# Designing a minibinder against a DUF4326 domain-containing protein

The target is a DUF4326 domain-containing protein.

Target sequence: METTVVRLRRQGGKVVQDCDVYIGRRCNMGGWNLPESKWANPFKIGTDGTRDEVIQKYYNHIVSKPELISSLHELRGKRLGCWCKPNPCHGDILLYILQQYSNTQS

Starting binder sequence: SAAREYERIFERLAETGDKRAFFRAVFDLLPERRERYPSLSRRERRVNAIALTFAAAVARGASPEEALERFRRRLRRLQ

This is the structural model for those sequences.
């Protein structure tokens, strides 16, 4: 039961790749109607830095918020849906964080 | 330097394949609790961000050898 990151896809009006937990920003295009996820990355490449800098900002954003840390268990074993695969993105950071926080037990 | 410490951590991963030790080592070296991060130089921030990028790639399933190679390549581009 490993947590994974998947790219949502529709083809011919049909969902051909879905997810268990959406982790992206609000999306109302391409036939999707997805509200903003609490896991969305509020930082933008360019405006907020290089890709590496944005990834670090996202990491700090998540680990600084107790309510998000306490919700990490919701992601375990789930397909996390985003738009950025195969490029590195905030979903990869969630996988990394899950190694550090939700693996700690007892 | 931080860059050298991270490189050693990635090298150890490539040598041993021990991902749990690797993730722990990266976690221990990252500027936790944000109190250190704002005081770091721009270069130090970038080194930490690059290390995090490729540690996350390992978490996603990248091979240890690929992660080390890409970490080194990205560091060279800072110069």
């Amino acid at each position: 039961m490993e947590t994974t990151v998947v790219r949502l896809r529709r083809q011919g009006g049909k969902v051909v790749q879905d997810c268990d937990v959406y982790i992206g920003r609000r999306c109302n295009m391409g036939g999707w109607n997805l509200p903003e996820s609490k896991w969305a990355n509020p930082f933008k490449i360019g405006t907020d830095g290089t890709r590496d800098e944005v990834i670090q900002k996202y990491y700090n954003h998540i680990v600084s918020k107790p309510e998000l840390i306490s919700s990490l268990h919701e992601l375990r074993g789930k397909r996390l849906g985003c738009w950025c695969k195969p490029n590195p993105c905030h979903g990869d950071i969630l996988l990394y964080i899950l190694q550090q926080y939700s693996n700690t037990q007892s | 330097s931080a860059a050298r410490e991270y490189e050693r951590i990635f090298e150890r991963l490539a040598e041993t394949g021990d991902k749990r030790a690797f993730f722990r080592a990266v976690f221990d070296l990252l500027p936790e609790r944000r109190e250190r991060y704002p005081s770091l130089s721009r270069r130090e921030r970038r080194v930490n961000a690059i290390a995090l990028t490729f540690a996350a790639a390992v978490a996603r399933g990248a091979s240890p050898e690929e992660a080390l190679e890409r970490f080194r390549r990205r560091l060279r581009r800072l110069q």

All structures and binding outcomes here are computed predictions, not laboratory measurements.

## 1. Arg20→Ser/Arg46→Lys/Arg74→Tyr

Assuming the binder acquires Arg20→Ser/Arg46→Lys/Arg74→Tyr, its complex with the target is predicted to be less stable. These arginines sit in binder helices 2, 3 and 4, respectively. Neither the starting design nor the mutant can be placed reliably on the target, so contacts offer no explanation. The starting design stays.

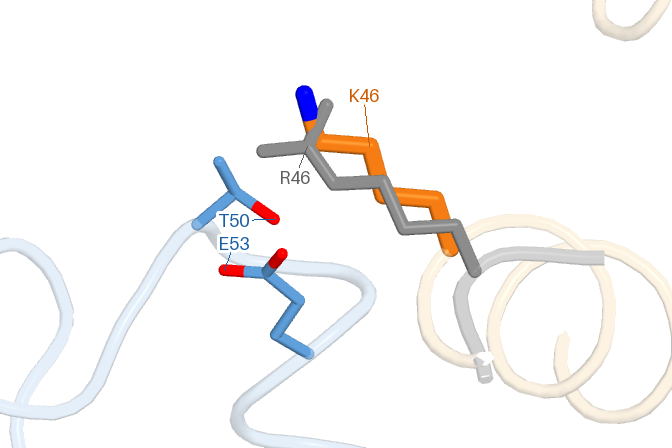
Binder edit Arg46→Lys beside target Thr50 and Glu53, with the old side chain gray, the new one orange and target residues blue. In every panel, a dashed line is a polar contact in that particular model; the text goes by what most predictions agree on, which may be fewer bonds.

## 2. Glu32→Asp/Ala49→Pro/Arg60→Lys

From what the model says, Glu32→Asp/Ala49→Pro/Arg60→Lys likely diminishes binding relative to the starting design. Again there is no dependable binding orientation. The edits at 32 (helix 2) and 60 (helix 3) preserve charge, while the proline removes a backbone hydrogen-bond donor and might disturb helix 3. None is kept.

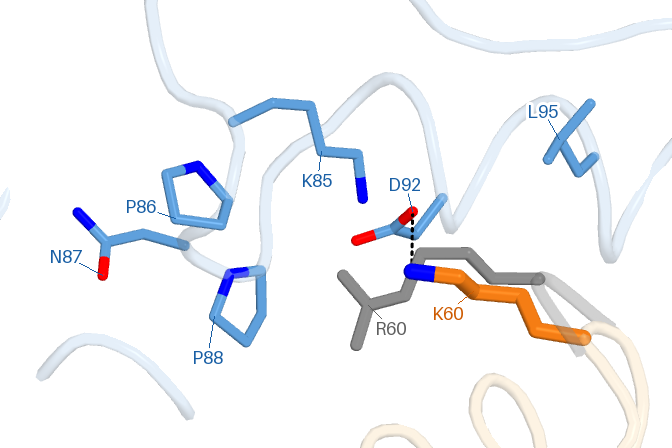
Binder edit Arg60→Lys with target Lys85, Pro88, Asp92 and Leu95.

## 3. Val26→Ser/Tyr37→Trp/Arg70→Glu

As a result of Val26→Ser/Tyr37→Trp/Arg70→Glu, a great deal of predicted affinity is gained, and a well-defined complex appears. In binder helix 2, Ser26 rests against target Tyr96 and makes a hydrogen bond to it, which valine's side chain cannot do. Further along, Trp37 lays its broad ring against target Gln56. Binder Glu70, in helix 4, has no lasting contact with the target.

The helix 2 edits are plausible contributors, but their effects cannot be separated from that of the charge reversal at 70. With all three, this becomes the best design so far.

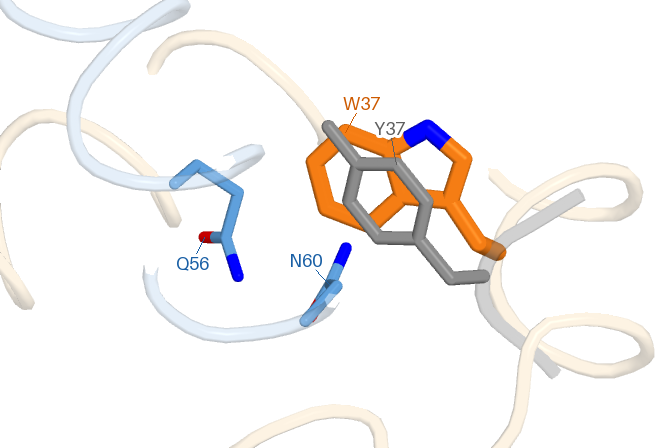
Binder edit Tyr37→Trp with target Gln56 and Asn60.

## 4. Phe27→Met/Leu30→Phe/Ala55→Met

With Phe27→Met/Leu30→Phe/Ala55→Met, the complex is expected to be much less stable than with the best design so far. Binder Phe27, in helix 2, lies against target Tyr96, Gln99 and Gln100, whereas methionine retains only Gln100. A turn away, Phe30 keeps leucine's contact with target Tyr59 but trades Tyr96 for Gln56. Binder Met55, in helix 3, touches target Tyr96 as alanine did. Thinner packing around that tyrosine may explain the drop, and the mutant is discarded.

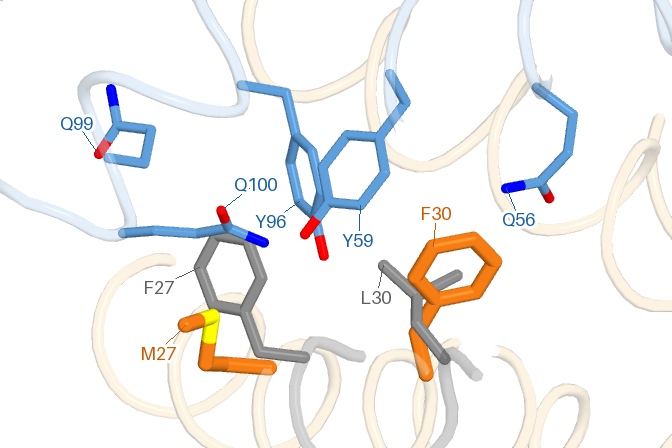
Binder edits Phe27→Met/Leu30→Phe with target Gln56, Tyr59, Tyr96, Gln99 and Gln100.

## 5. Ser26→Asn/Phe27→Ser/Ile50→Leu

The model suggests that Ser26→Asn/Phe27→Ser/Ile50→Leu greatly diminishes binding. Binder Asn26 preserves the hydrogen bond to target Tyr96, and position 50, in helix 3, only grazes target Asp52 with either side chain. The clear change is at binder position 27, where little serine gives up target Tyr96 and Gln99. Losing the ring's broad nonpolar face is the likeliest cost. The edits are dropped.

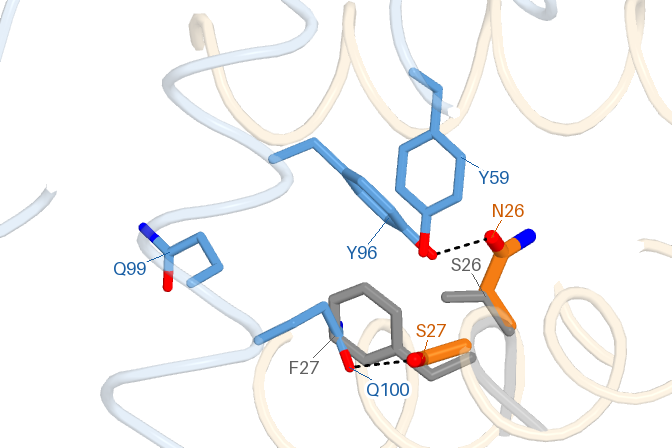
Binder edits Phe27→Ser/Ser26→Asn with target Tyr59, Tyr96, Gln99 and Gln100.

## 6. Ser26→Asn/Phe27→Tyr/Ala59→Phe

Following Ser26→Asn/Phe27→Tyr/Ala59→Phe, much predicted affinity is lost, and the binder no longer settles into a reliable position. Binder Asn26 could still bond to target Tyr96 in mutant 5, so suspicion falls more on the other edits. Tyr27 adds a hydroxyl to a ring that was already packed against the target, and Phe59 adds bulk in helix 3 where alanine met target Leu95 and Tyr96. Either could cause crowding, and nothing is kept.

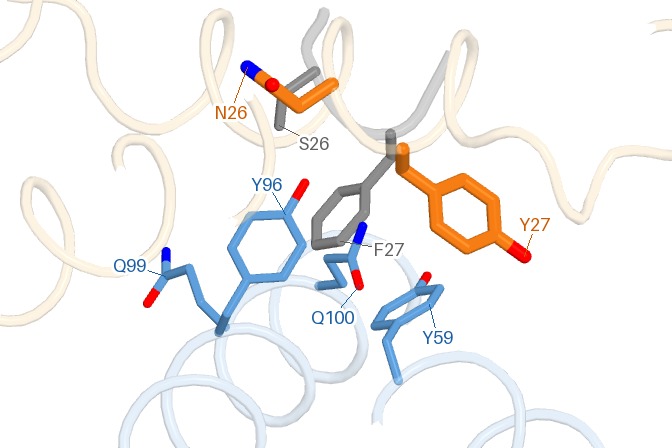
Binder edits Phe27→Tyr/Ser26→Asn with target Tyr59, Tyr96, Gln99 and Gln100.

## 7. Ala14→Arg/Phe23→Met/Phe27→Trp

If the binder takes on Ala14→Arg/Phe23→Met/Phe27→Trp, the modelled complex is far less stable. Binder position 14, in helix 1, stays off the target. In helix 2, Met23 keeps phenylalanine's contacts with target Tyr96 and Gln99 and adds Gln100. Binder Trp27 leaves target Gln99 but reaches Tyr59 and Tyr101. Both new residues make backbone hydrogen bonds with the target, and binder Arg46 gains a salt bridge to target Glu53.

However, binder Ala55 and Ala59 lose target Tyr96 and Leu95, respectively. The larger ring may wedge helix 3 away, so added contacts need not mean a better fit. The mutant is set aside.

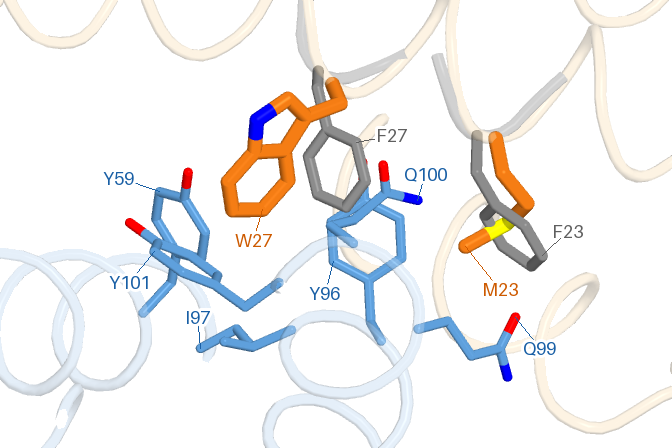
Binder edits Phe27→Trp/Phe23→Met with target Tyr59, Tyr96, Gln99, Gln100 and Tyr101.

## 8. Ala55→Trp/Ala59→Tyr/Arg74→Tyr

According to the model, Ala55→Trp/Ala59→Tyr/Arg74→Tyr likely weakens binding severely. No trustworthy complex remains. Both binder alanines lay against target Tyr96, and a methyl group that already touches the target suggests little room for a ring. Tyrosine also cannot reproduce the salt bridge from binder Arg74 to target Asp52. The best design so far is unchanged.

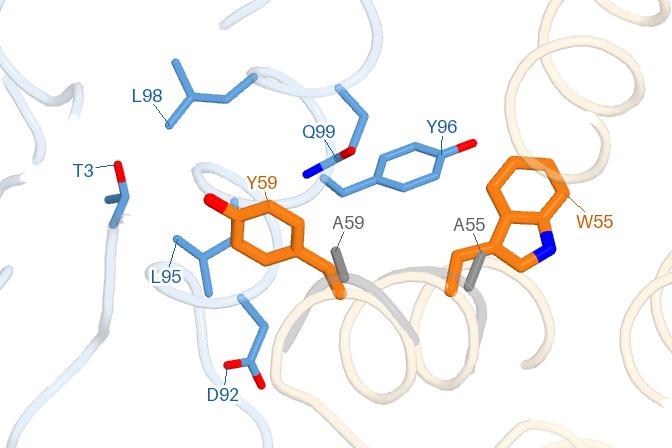
Binder edits Ala59→Tyr/Ala55→Trp, overlaid on the earlier design's pose, with target Asp92, Leu95, Tyr96 and Gln99.

## 9. Ser26→Arg/Leu52→Asp/Ala59→Val

As a result of Ser26→Arg/Leu52→Asp/Ala59→Val, predicted affinity falls steeply, and the binder's placement becomes uncertain. Binder Leu52, in helix 3, had nestled among target Ile55, Gln56, Tyr59, Ile93 and Tyr96. Burying aspartate in this mostly nonpolar pocket would strip water from a charge with little compensation. Binder Arg26 and Val59 also add bulk beside target Tyr96, so the blame may be shared. All three are dropped.

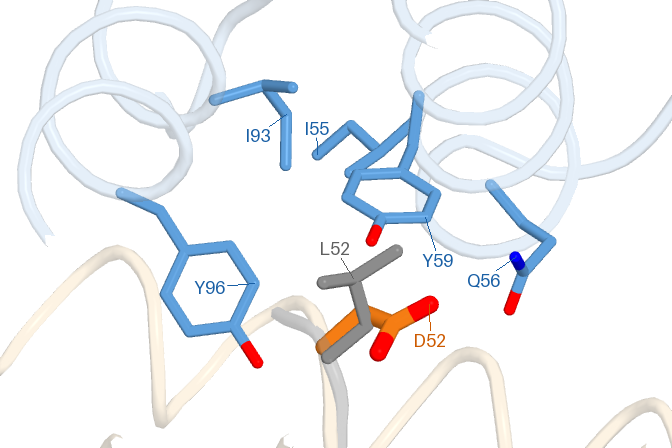
Binder edit Leu52→Asp, overlaid on the earlier design's pose, with target Ile55, Gln56, Tyr59, Ile93 and Tyr96.

## 10. Phe27→Trp/Ala55→Met/Ala59→Leu

Assuming the binder acquires Phe27→Trp/Ala55→Met/Ala59→Leu, the complex is predicted to be much less stable. Binder Trp27 makes the same contacts as in mutant 7, and the salt bridge from binder Arg46 to target Glu53 returns. This time binder positions 55 and 59 keep their target partners, so lost contacts explain little. Three larger side chains around target Tyr96 may simply fit poorly. None is kept.

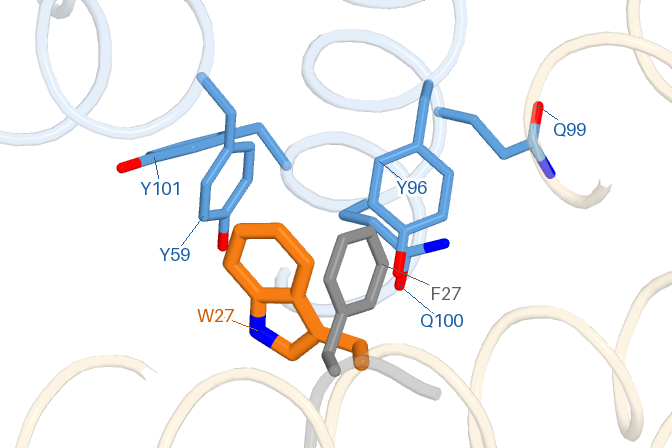
Binder edit Phe27→Trp with target Tyr59, Tyr96, Gln99, Gln100 and Tyr101.

## 11. Leu30→Ala/Trp37→Glu/Arg60→Asn

From what the model says, Leu30→Ala/Trp37→Glu/Arg60→Asn likely diminishes binding sharply. Binder Ala30 falls short of target Tyr59 and Tyr96, and binder Glu37 lets go of target Gln56. Binder Asn60 avoids arginine's proximity to the like-charged target Lys85 and touches Leu95, but it replaces the salt bridge to target Asp92 with a neutral hydrogen bond. Each edit gives something up, so any could matter. The mutant is discarded.

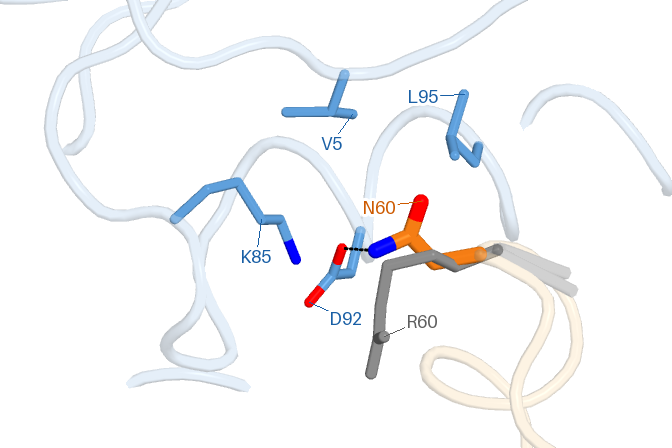
Binder edit Arg60→Asn with target Val5, Lys85, Asp92 and Leu95.

## 12. Ala14→Val/Leu30→Gln/Ile50→Leu

With Ala14→Val/Leu30→Gln/Ile50→Leu, predicted affinity is gained. Binder Val14 remains off the target, and Leu50 brushes target Asp52 just as isoleucine did. Binder Gln30 keeps target Tyr59 but gives up Tyr96, so the contacts do not explain the gain. Glutamine may suit a partly exposed site, and leucine generally favors helices more than isoleucine does. All three edits go into the best design so far.

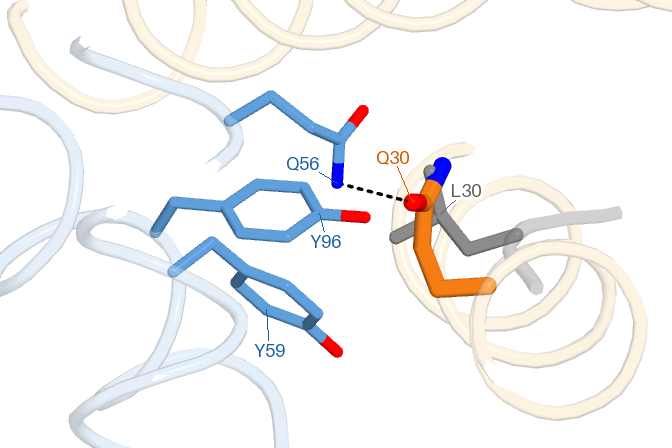
Binder edit Leu30→Gln with target Gln56, Tyr59 and Tyr96.

## 13. Phe23→Tyr/Arg34→Pro/Ala49→Gly

Once the binder carries Phe23→Tyr/Arg34→Pro/Ala49→Gly, the complex is expected to be less stable. Binder Tyr23 retains target Tyr96 and Gln99. In helix 2, Pro34 loses arginine's contact with target Val63 and only skims Ser64. Binder Gly49 loosens alanine's packing on target Asp52, and neighboring binder Asn48 loses its hydrogen bond to target Gln56.

Binder Phe27 and Trp37 pick up target Tyr59 and Asn60, respectively, but this does not appear to compensate. Proline and glycine may also unsettle their helices. The edits are dropped.

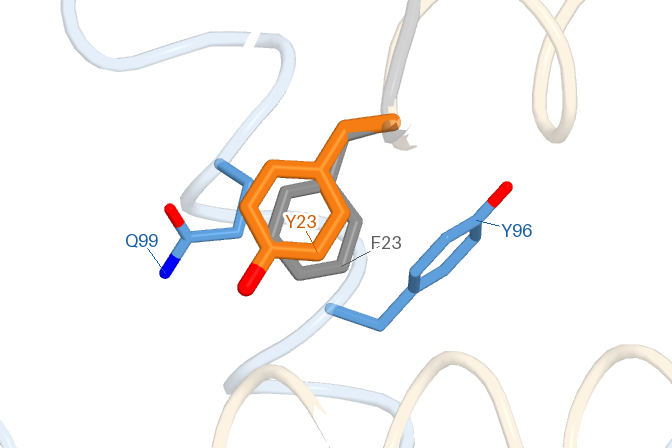
Binder edit Phe23→Tyr with target Tyr96 and Gln99.

## 14. Phe23→Tyr/Ser26→Arg/Gln30→His

The model indicates that Phe23→Tyr/Ser26→Arg/Gln30→His greatly diminishes binding. Binder Tyr23 and His30 keep their predecessors' contacts. Binder Arg26, though, loses the hydrogen bond to target Tyr96 and only grazes that residue and Gln56, while binder Arg60 slips off target Leu95. Since serine and asparagine both make the bond, position 26 seems to suit a short polar side chain. The best design so far stands.

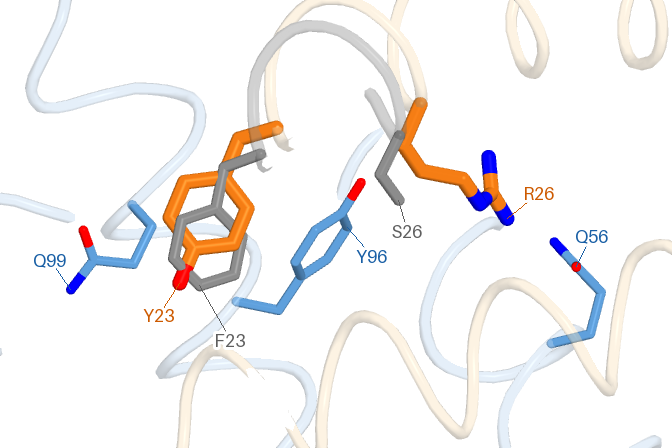
Binder edits Phe23→Tyr/Ser26→Arg with target Gln56, Tyr96 and Gln99.

## 15. Arg42→Tyr/Ala49→Val/Leu50→Phe

As a result of Arg42→Tyr/Ala49→Val/Leu50→Phe, much predicted affinity is lost. All three lie in binder helix 3. Tyr42 makes a glancing new contact with target Glu53, while Val49 still packs against target Asp52 and Phe50 still brushes it. Elsewhere, binder Thr53 loses its hydrogen bond to target Asp52, and binder Ala59 gains target Gln99. The extra bulk may shift the helix at the expense of that bond. Nothing is carried forward.

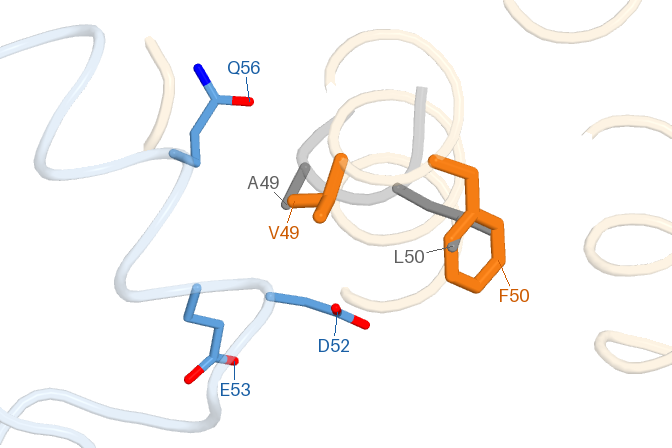
Binder edits Ala49→Val/Leu50→Phe with target Asp52, Glu53 and Gln56.

## 16. Pro31→Gln/Pro38→Gly/Phe54→Leu

Assuming the binder acquires Pro31→Gln/Pro38→Gly/Phe54→Leu, the complex is predicted to be more stable. None of these positions touches the target steadily, before or after, but binder Thr53 now packs against target Asp52. The effect is presumably indirect: removing two prolines from helix 2 may relax its backbone, and the smaller Leu54 may let helix 3 settle differently. This mutant becomes the best design so far.

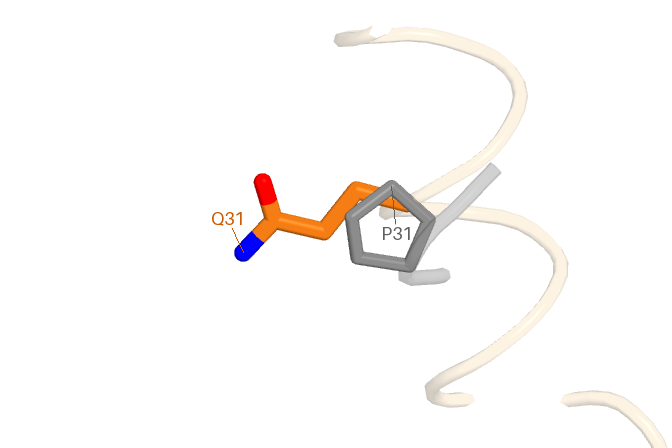
Binder edit Pro31→Gln, with no target residue near enough to be drawn.

## 17. Phe23→His/Phe27→Tyr/Arg74→Lys

By the model's account, Phe23→His/Phe27→Tyr/Arg74→Lys likely diminishes binding greatly. Binder His23 loses target Gln99. Binder Tyr27 retains only target Gln100, where phenylalanine also met Tyr96, Ile97 and Gln99. Lys74 keeps the positive charge but not the salt bridge to target Asp52.

The rest of the interface shifts too: binder Ser26 loses its packing on target Tyr96, binder Leu52 leaves target Ile93, and binder Ala56 moves from target Asp92 to Tyr96. More polar rings may sit badly on this patch. The mutant is discarded.

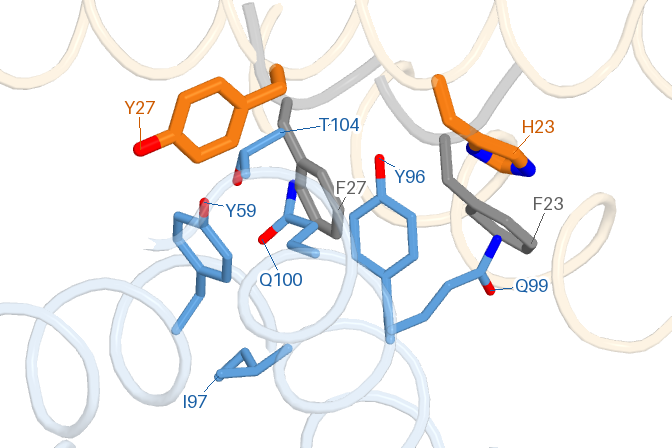
Binder edits Phe27→Tyr/Phe23→His with target Tyr96, Ile97, Gln99 and Gln100.

## 18. Gln30→Val/Arg34→Gln/Arg60→Lys

After Gln30→Val/Arg34→Gln/Arg60→Lys, predicted affinity drops sharply. Binder Val30 still meets target Tyr59, and binder Lys60 preserves both the salt bridge to target Asp92 and the packing on Leu95. Binder Gln34, however, exchanges target Tyr59 and Val63 for Asn60, and binder Ser26 loses its packing on target Tyr96. Arginine's long stem at 34 may provide nonpolar contact that neither glutamine nor proline matches. These edits are not kept.

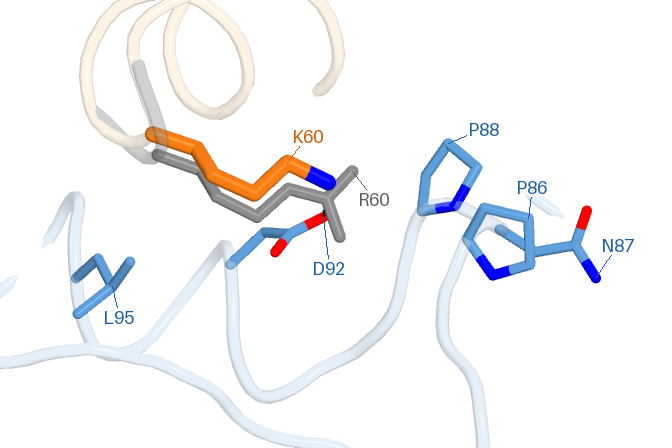
Binder edit Arg60→Lys with target Pro88, Asp92 and Leu95.

## 19. Arg46→Ile/Leu52→Phe/Ala56→Ser

Should the binder acquire Arg46→Ile/Leu52→Phe/Ala56→Ser, the modelled complex is far less stable, with no reliable binding orientation. In binder helix 3, Arg46 had only brushed target Glu53, and Ala56 had rested on target Asp92. Phe52 is the more suspect change, since its rigid ring may not fit the pocket that leucine fills. Together with the aspartate in mutant 9, this suggests that both shape and nonpolar character matter there. The mutant is dropped.

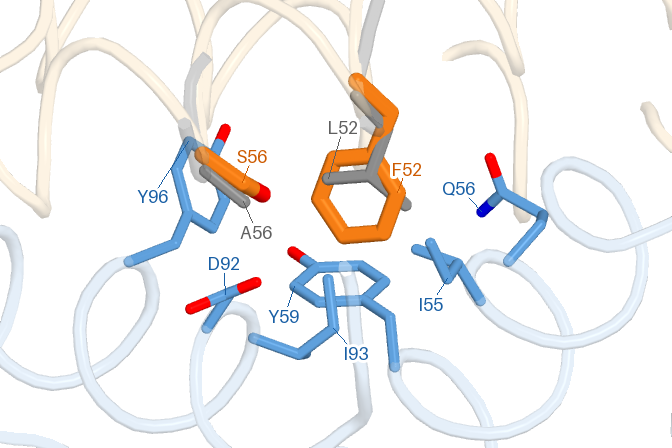
Binder edits Leu52→Phe/Ala56→Ser with target Ile55, Gln56, Tyr59, Asp92, Ile93 and Tyr96.

## What this target wants from a binder

The best design overall is mutant 16, which also carries the edits of mutants 3 and 12. It is predicted to bind far better than the starting design, through a confidently modelled interface.

Final binder sequence: SAAREYERIFERLVETGDKRAFFRASFDLQQERRERWGSLSRRERRVNALALTLAAAVARGASPEEALEEFRRRLRRLQ

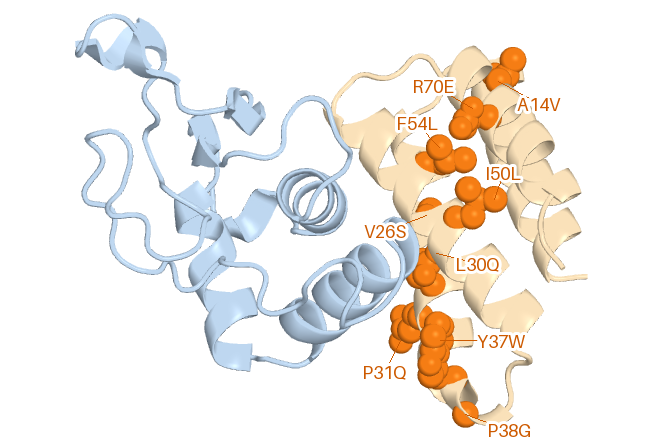
The final complex, with the target pale blue, the binder pale orange and side chains that differ from the start shown as orange spheres.

The predictions favor binder helices 2 and 3 closing around target Tyr96. Because edits came in groups, the preferences at single positions are inferences.

On binder helix 2, they favor phenylalanine at 23 and 27, against target Tyr96 and Gln99, and a small polar serine at 26 to hydrogen-bond to Tyr96. Binder Gln30 and the long Arg34 cover target Tyr59, with Arg34 also reaching Val63, and binder Trp37 lies on target Gln56.

On binder helix 3, they favor leucine at 52, in the pocket lined by target Ile55, Tyr59, Ile93 and Tyr96, and alanines at 49, 55, 56 and 59, where the helix runs close to the target. Polar contacts flank this core: binder Asn48 hydrogen-bonds to target Gln56, binder Thr53 and helix 4's Arg74 engage target Asp52, and binder Arg60 pairs with target Asp92.

The predictions disfavor replacing either phenylalanine, enlarging the close-packed alanines, putting a charge or ring at binder position 52, placing arginine at 26, and giving up the salt bridges. They also favor a helix 2 free of prolines, so residues that never touch the target deserve attention too.